User: I have two sequences to work from.
Target, a RICIN domain-containing protein from Streptomyces, possibly one domain of a longer protein: MKKRQASLTVRTRIAALALGLGTLVTGLFPGSASASGASASQAGVAAAGTEFVSLGTLRCLDSNGRGDVYTLRCNYGDYQRWEGTASFNSPGLIRNVATGLCLQRPTTDRGPIIADRCRPNYGPQMWKLRTTGSPEAEIYSGSACLDSNAAGSVYALGCNGGNYQKWYRVYRPA
Starting binder, a nanobody: QVQLQESGGGLVQAGGSLRLSCAASGNTSEDMTMGWYRQAPGKEREFVAAIRRDGGAYYADSVKGRFTISRDNAKNTVYLQMNSLKPEDTAVYYCASSDTPYWGQGTQVTVSS

Predicted structure:
């Protein structure tokens, strides 16, 4: 049984290997290595942040230096860690730990999600959490919820209460 | 390219226990998260539990304290120990994985009063 037939597009991320190791110790952004994480061997230097796990796919919210936003297998790296001021009580930013870019919906109520330069109080970057169970939540901005699909796409869609719009939050200390 | 095979369902009286198994095969990754969903007749499929490669597990509120998810990474197998079963737990239980968009065939759990 298939949850969805659409979306055969696989997102492939090229890890930037090599030169980030020294910078990794003192800076976690190896020259914006095209948003790919540092080399695969840099476990143990990841910064603190929250992982968002889709309850529809069991994959983690991920991003890159170009501001693409998608889901991938959870890899425990900084590109899958998020921070900022969004909460259950007030709207706020959701910023990628690796890139410093903020989650942004389109100005309409549906379409692709991107990450862009953080602009406090800019409506499309103002997200709020709404519990659907502890610790899962809907993540919404305006009338749109953060949504995903089996192909790894992430987009804004009207809130529908489905598993693709529910995100399990996992805090990871440094 | 990843295949999921559930087993362990059956008929049990309220208050009883069952253990479900799901074996994953094919091009599985070490980072794969596995979990369980269920669907009762006339209802939407709902999340039950999931477990990550590092052993971090999470549960729907309706099953916390009664169900325990675990995994054997060497066998690529996830288990759902279901205790204190209630008639409301009656459903087809589906295994899921972060490495495939497809569901397994499901295993029926029926809890009689």
């Amino acid at each position: 049984m298939k949850k969805r037939q659409a979306s055969l597009t696989v997102r492939t991320r090229i890890a930037a290997l090599a030169l980030g190791l020294g910078t990794l110790v003192t800076g976690l952004f190896p020259g914006s290595a095209s948003a790919s994480g540092a080399s695969a061997s840099q476990a143990g230097v990841a910064a603190a942040g929250t992982e968002f796990v889709s309850l529809g796919t069991l994959r983690c919210l991920d991003s890159n230096g170009r501001g693409d936003v998608y889901t991938l297998r959870c890899n425990y790296g900084d590109y899958q860690r998020w921070e900022g001021t969004a909460s259950f009580n007030s709207p706020g930013l959701i910023r990628n730990v690796a890139t410093g870019l903020c989650l942004q919906r389109p100005t309409t109520d549906r379409g692709p999600i991107i990450a862009d330069r953080c602009r406090p109080n800019y409506g499309p970057q103002m997200w709020k959490l709404r519990t659907t169970g502890s610790p899962e939540a809907e993540i919404y901005s305006g009338s749109a919820c953060l949504d995903s699909n089996a192909a790894g796409s992430v987009y804004a869609l009207g809130c529908n209460g489905g598993n693709y719009q529910k995100w399990y939050r996992v805090y990871r200390p440094a | 390219q990843v295949q999921l095979q559930e087993s362990g369902g059956g008929l049990v009286q309220a208050g009883g226990s069952l253990r479900l198994s799901c074996a994953a095969s094919g091009n599985t990754s070490e980072d794969m998260t596995m979990g369980w969903y269920r669907q009762a007749p006339g209802k939407e499929r709902e999340f039950v539990a999931a477990i990550r490669r590092d052993g971090g597990a999470y549960y729907a509120d309706s099953v916390k304290g009664r169900f325990t998810i675990s995994r054997d990474n060497a066998k690529n197998t996830v288990y759902l120990q279901m205790n204190s079963l209630k008639p409301e737990d009656t459903a087809v239980y589906y295994c899921a994985s972060s490495d495939t968009p497809y569901w397994g065939q499901g295993t029926q759990v029926t809890v009689s009063s």
Where does the binder sit?

Model: On a patch of strands and loops. In CDR1, the binder's Ser29 and Asp31 lie against the target's Arg73, and Thr33 meets Leu58. In CDR2, Arg52 forms a salt bridge with Glu51 but also sits near Arg172, a like charge; Asp54 pairs with Arg172 and touches Tyr76, and Tyr58 rests on Tyr168. In CDR3, Ser98 touches Leu58 and its backbone hydrogen-bonds to Arg59, while Pro101 reaches Ala150. From the framework, Tyr37 and Phe47 cover Leu55, and Asp61 bonds to the backbone of Ser134. Structures and binding outcomes here all come from computation; nothing has been measured.

User: Take CDR3 first. What does the mutation serine 98 to arginine do?

Model: The predicted effect is strongly negative. Ser98 is small, touching Leu58 while its backbone bonds to Arg59. With Arg98 the model finds no dependable placement, so there are no new contacts to read. A long, positive side chain probably suits a spot beside Arg59 poorly. The working design keeps Ser98.

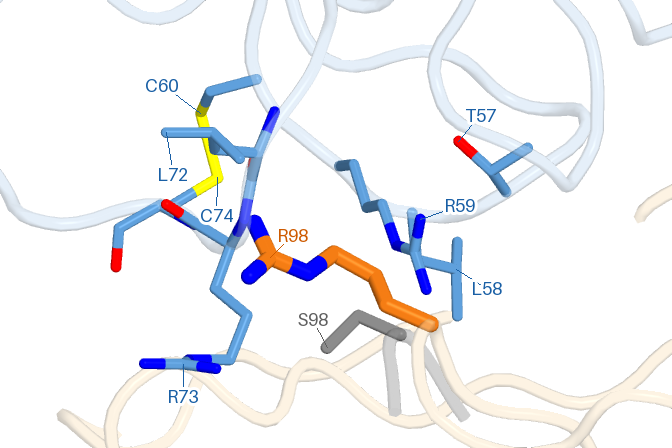
Serine 98 (gray) to arginine (orange), laid onto the earlier design's pose, with the target's Leu58, Arg59 and Arg73 among the residues in blue. Each close-up shows one of several predicted models, with close polar atoms joined by dashes; the text follows the consensus of the predictions, so the two can differ.

User: And in CDR2, arginine 52 to alanine?

Model: This variant has a negative predicted effect, though not among the most severe. Arg52 has a salt bridge with Glu51 and an unfavorable neighbor in Arg172. Alanine removes both, and is probably too short to put anything in their place. The predicted pose becomes unreliable, and Arg52 stays.

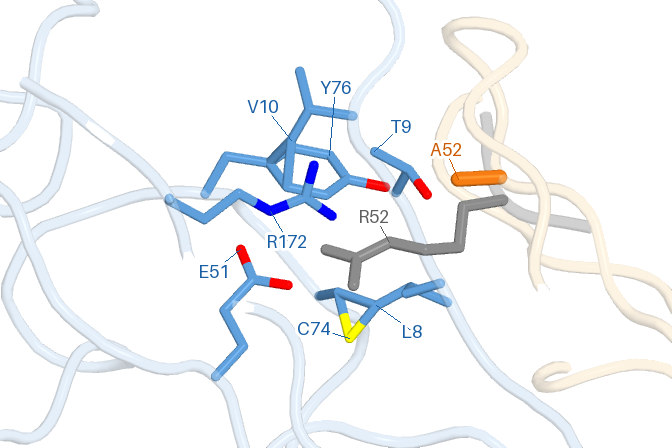
Arginine 52 to alanine, with the target's Glu51, Tyr76 and Arg172 among the residues drawn.

User: What about tyrosine 58 to asparagine, also in CDR2?

Model: Strongly negative, by prediction. Tyr58 lays an aromatic ring against the target's Tyr168. Asparagine is smaller and polar, so it likely cannot supply that contact, and the modelled complex loses its definition. Tyr58 remains.

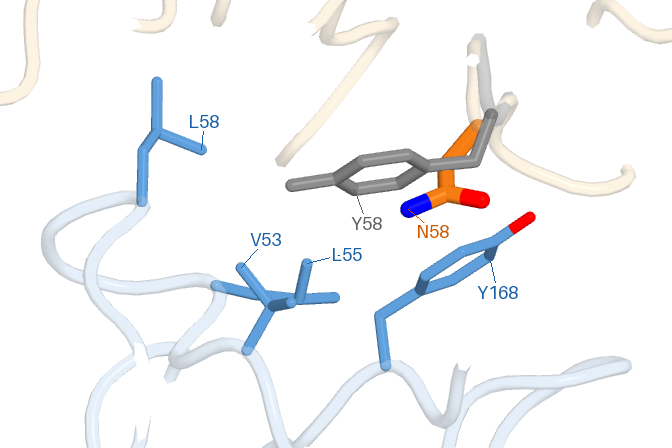
Tyrosine 58 to asparagine, laid onto the earlier design's pose, near the target's Tyr168 and Leu58.

User: Next, aspartate 54 to serine?

Model: Again the predicted effect is strongly negative. Asp54 forms a salt bridge with Arg172 and lies against Tyr76. Serine is polar but uncharged, so the pairing with Arg172 cannot form, which plausibly accounts for the loss. No trustworthy pose emerges, and the working design is unchanged.

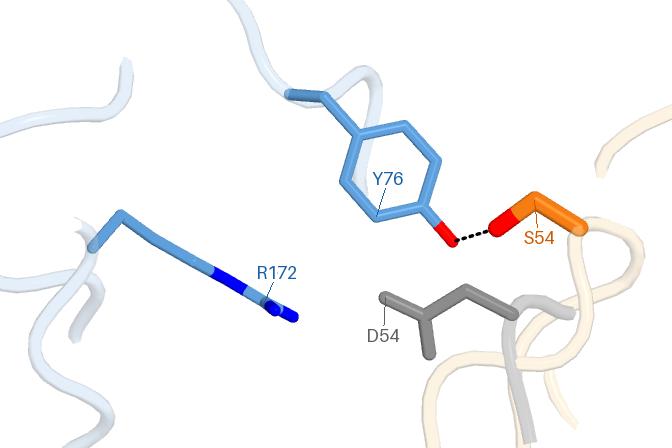
Aspartate 54 to serine, beside the target's Tyr76 and Arg172.

User: Its neighbor, then: arginine 53 to tryptophan?

Model: The predicted effect is negative, by a plain margin. Arg53 has only a marginal contact with Tyr76, so little was there to lose. Tryptophan might have been expected to stack on that tyrosine, but the model does not place it with any certainty. The contacts don't explain the result, and Arg53 is kept.

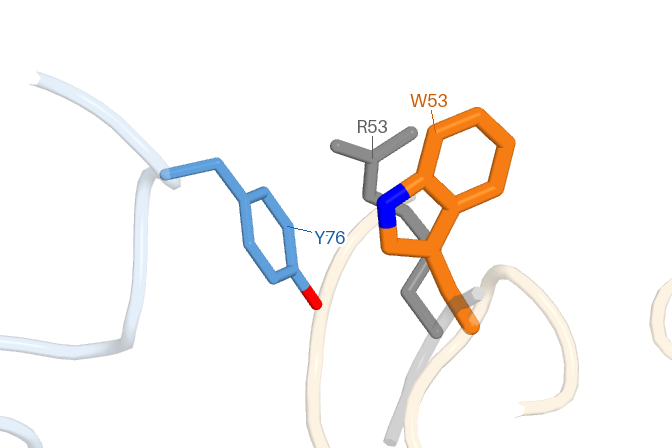
Arginine 53 to tryptophan, beside the target's Tyr76.

User: Back in CDR3, serine 97 to proline?

Model: A strongly negative effect is predicted. Ser97 only grazes Thr57 and Leu58, so its own contacts say little. Proline stiffens the backbone, and that may disturb the loop that presents Ser98 next door. The pose is no longer well determined; Ser97 stays.

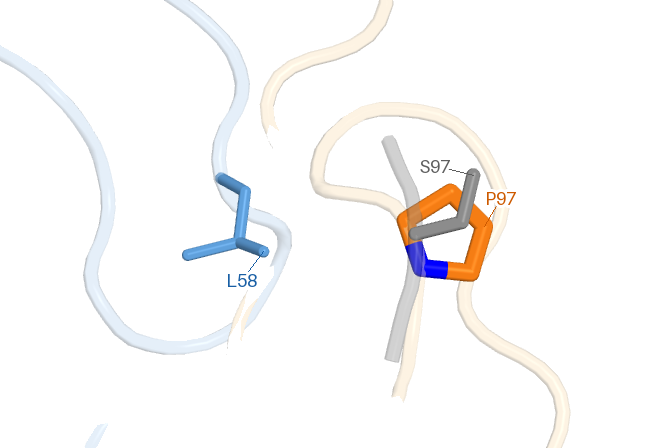
Serine 97 to proline, laid onto the earlier design's pose, near the target's Leu58.

User: Tyrosine 58 again, this time to glutamate?

Model: As with asparagine, the predicted effect is strongly negative. The ring on Tyr168 is replaced by a charged, non-aromatic side chain, and the complex is not confidently placed. Two quite different polar replacements now fail here, which suggests that the aromatic ring matters. Tyr58 is retained.

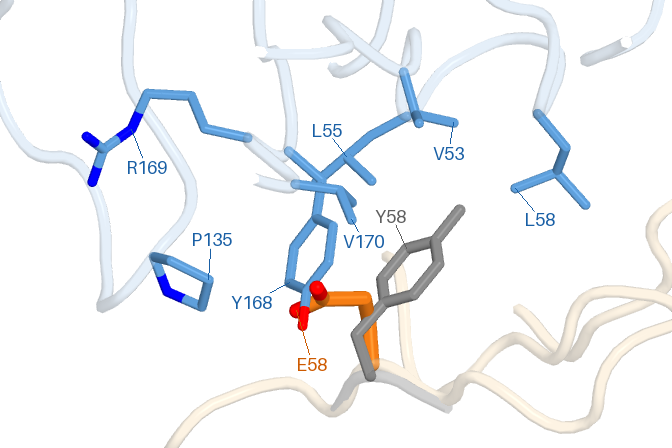
Tyrosine 58 to glutamate, laid onto the earlier design's pose, with the target's Tyr168, Pro135 and Val170 among the residues drawn.

User: Does arginine 52 to lysine, which keeps the positive charge, behave differently from alanine?

Model: It does worse: the predicted effect is strongly negative. Lysine could in principle still pair with Glu51, and it would still bring a positive charge near Arg172. Yet the model settles on no clear pose, so a positive charge alone is evidently not enough. Why lysine falls so far below arginine, the contacts don't show. Arg52 holds its place.

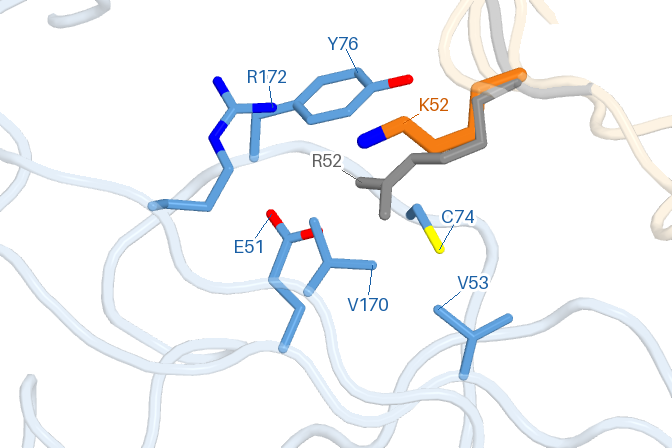
Arginine 52 to lysine, laid onto the earlier design's pose, with the target's Glu51, Tyr76 and Arg172 among the residues drawn.

User: And arginine 52 to methionine?

Model: Here the predicted effect is positive. Met52 gives up the salt bridge with Glu51 and instead lies against Cys74 and Tyr76, while the like charge near Arg172 is gone. Neighboring Arg53 also gains a backbone hydrogen bond to Tyr76. A long, uncharged side chain seems to suit this spot, where alanine is probably too short. Met52 is carried forward in the working design.

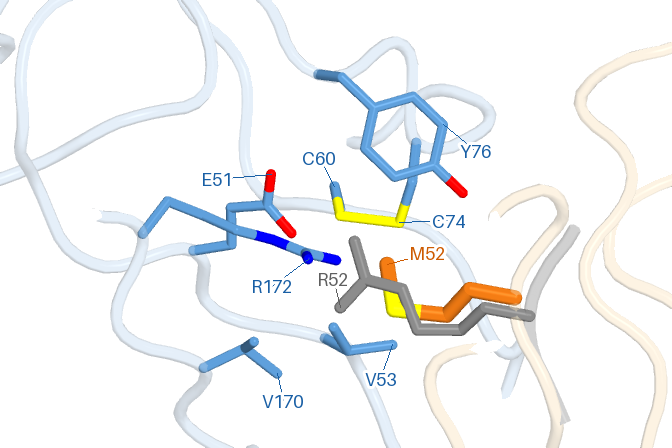
Arginine 52 to methionine, with the target's Glu51, Cys74, Tyr76 and Arg172 among the residues drawn.

User: With Met52 in place, what of serine 98 to tyrosine?

Model: The predicted effect is strongly negative. Ser98 still offers its contact with Leu58 and its backbone bond to Arg59; Tyr98 leaves the pose unresolved. Arginine and tyrosine share bulk rather than charge, so crowding is the likelier problem at this position. Ser98 stays.

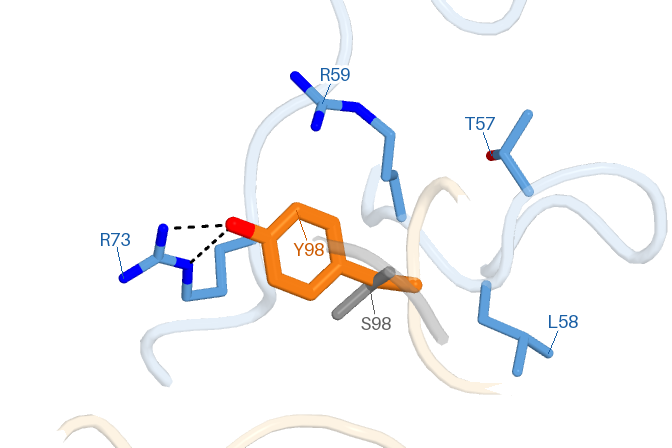
Serine 98 to tyrosine, near the target's Leu58, Arg59 and Arg73.

User: In CDR1, threonine 33 to leucine?

Model: Strongly negative again in the predictions. Thr33 touches Leu58, and a greasier side chain might look like a natural partner for it. But leucine is also larger, and may not fit the space; the model gives no firm pose to check that against. Thr33 is kept.

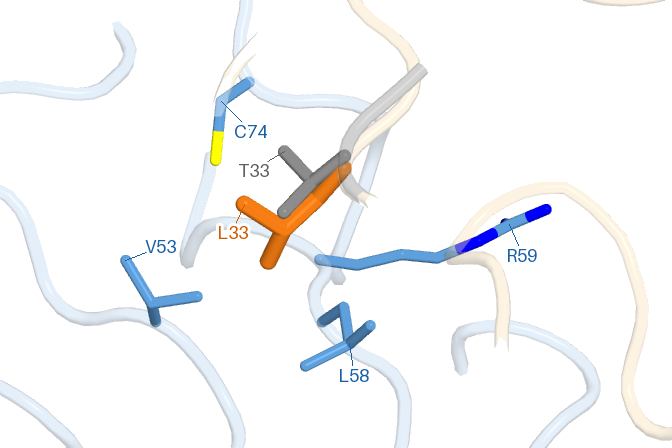
Threonine 33 to leucine, laid onto the earlier design's pose, near the target's Leu58, Arg59 and Cys74.

User: Threonine 28 to isoleucine, at the edge of CDR1?

Model: The predicted effect is strongly positive. Neither Thr28 nor Ile28 has a steady contact with the target, and elsewhere a backbone-to-backbone hydrogen bond between Asp61 and Ser134 is actually lost. The contacts therefore don't explain the gain. Ile28 joins Met52 in the working design.

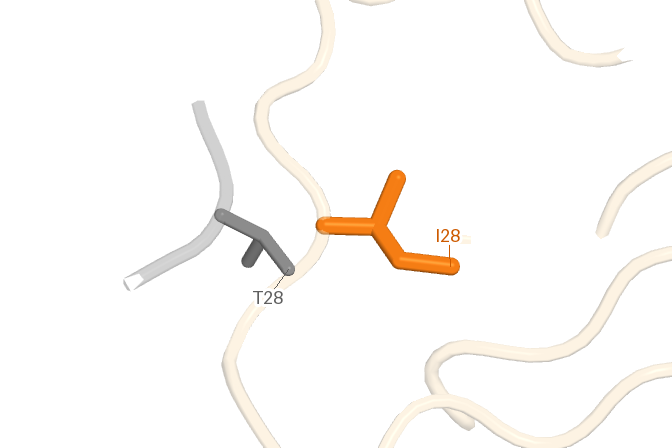
Threonine 28 to isoleucine, with the old binder laid onto the new pose and no target residue close enough to be drawn.

User: Now arginine 53 to tyrosine?

Model: Its predicted effect is strongly negative. Arg53 now both lies against Tyr76 and bonds to it through its backbone. Tyr53 keeps the backbone bond but not the side-chain packing, and the whole pose shifts. Asp31 gains a salt bridge with Arg73 and Tyr37 a contact with Leu55, yet these don't rescue the variant. Arg53 remains.

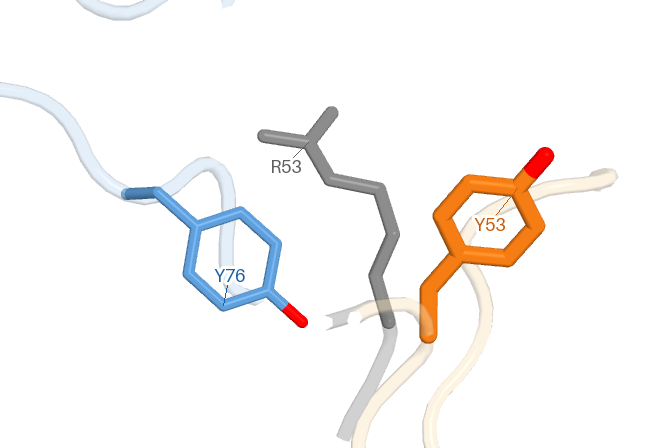
Arginine 53 to tyrosine, with the old binder laid onto the new pose, beside the target's Tyr76.

User: Is arginine 53 to tryptophan any different in this newer background?

Model: No, the predicted effect is still negative, and now strongly so. Trp53 does pack against Tyr76 and hydrogen-bond to it, and Asp31 gains a salt bridge with Arg73. But the pose shifts, and Tyr37 loses its contact with Leu58. Good local contacts evidently don't guarantee a better prediction, and the listed changes don't fully account for the drop. Arg53 stays.

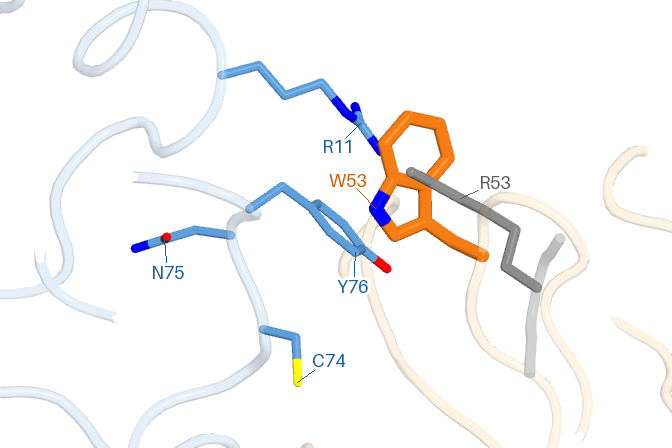
Arginine 53 to tryptophan, with the target's Tyr76, Asn75 and Cys74 among the residues drawn.

User: Aspartate 31 to serine, in CDR1?

Model: The predicted effect is strongly negative. Asp31 rests against Arg73, where its negative charge should be welcome. Serine has no charge to offer, and the modelled placement becomes uncertain. The working design holds on to Asp31.

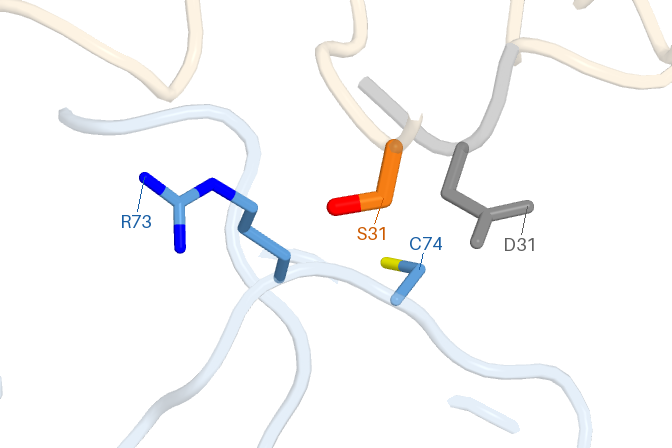
Aspartate 31 to serine, near the target's Arg73 and Cys74.

User: And aspartate 31 to valine?

Model: Strongly negative too, as predicted. Valine is nonpolar where serine is polar, but both lack the negative charge beside Arg73, the simplest shared reason for the two losses. Once more there is no reliable pose, and Asp31 is kept.

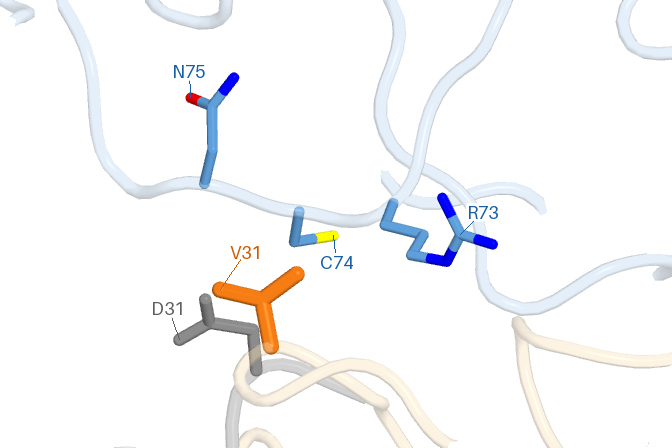
Aspartate 31 to valine, near the target's Arg73, Cys74 and Asn75.

User: Aspartate 54 to alanine?

Model: The predicted effect is strongly negative, matching serine at the same position. Asp54 holds the salt bridge with Arg172, and neither replacement can form one. The alanine variant has no settled pose, so Asp54 stays.

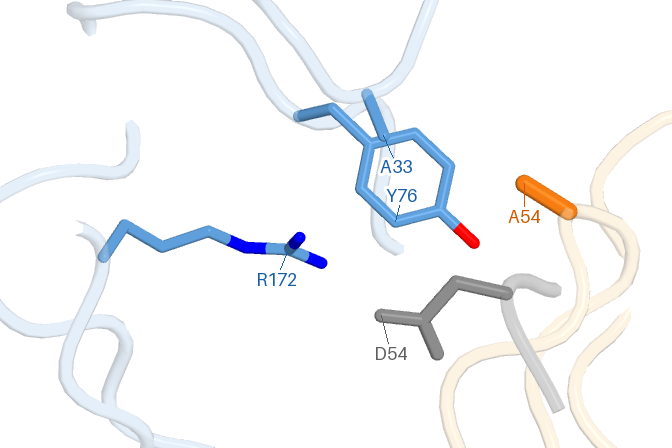
Aspartate 54 to alanine, with the target's Tyr76 and Arg172 among the residues drawn.

User: Serine 29 to isoleucine, in CDR1?

Model: The predicted effect is positive. That is surprising from the contacts alone: Ser29 has a hydrogen bond to Arg73 and packs on it, whereas Ile29 has no steady contact with the target. The contacts don't explain the improvement. Ile29 is adopted.

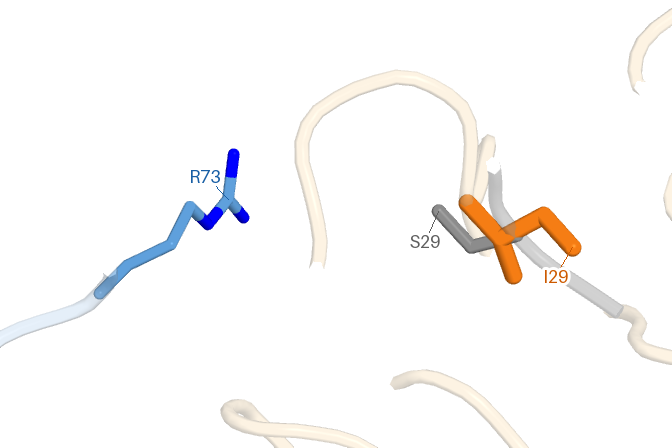
Serine 29 to isoleucine, near the target's Arg73.

User: Which design comes out best overall?

Model: The one carrying Ile28, Ile29 and Met52, whose predicted effect against the starting design is strongly positive.
Best design: QVQLQESGGGLVQAGGSLRLSCAASGNIIEDMTMGWYRQAPGKEREFVAAIMRDGGAYYADSVKGRFTISRDNAKNTVYLQMNSLKPEDTAVYYCASSDTPYWGQGTQVTVSS

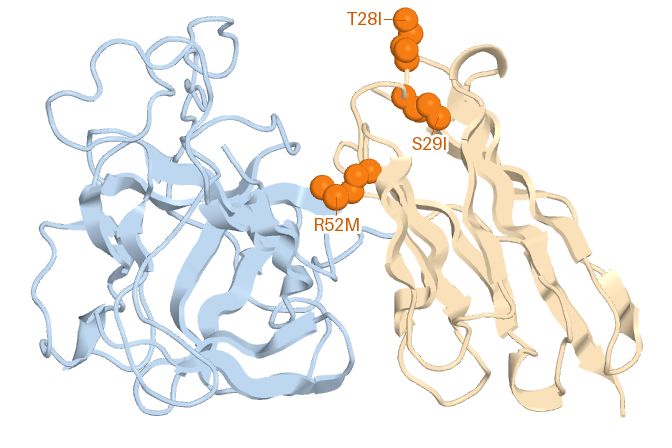
The whole final complex, target in pale blue and binder in pale orange, with the side chains that differ from the start as orange spheres.

User: So what does this target want from a binder?

Model: The predictions favor a few well-matched contacts. At position 58, keep an aromatic ring for Tyr168; asparagine and glutamate both fail. At 54, keep a negative charge for Arg172, and at 31 one beside Arg73. In the final model Asp99 also forms a salt bridge with Arg73, though no mutation tests it.

Position 52 favors a long, uncharged side chain that can lie on Cys74 and Tyr76; alanine and lysine do worse than the original arginine, and methionine better. At 53, arginine is preferred to tyrosine or tryptophan, even when the aromatic residue touches Tyr76.

Around Leu58, keep what is small: Ser98, with its backbone bond to Arg59, and Thr33, though only leucine is tried there. Avoid bulk at 98 and proline at 97. Tyr37 and Phe47 cover the neighboring Leu55 and Leu58, and Asp61 holds the backbone of Ser134; these are untested but worth preserving.

Isoleucine at 28 and 29 is favored for reasons the contacts don't reveal, so treat it as an observation about this design rather than a general rule.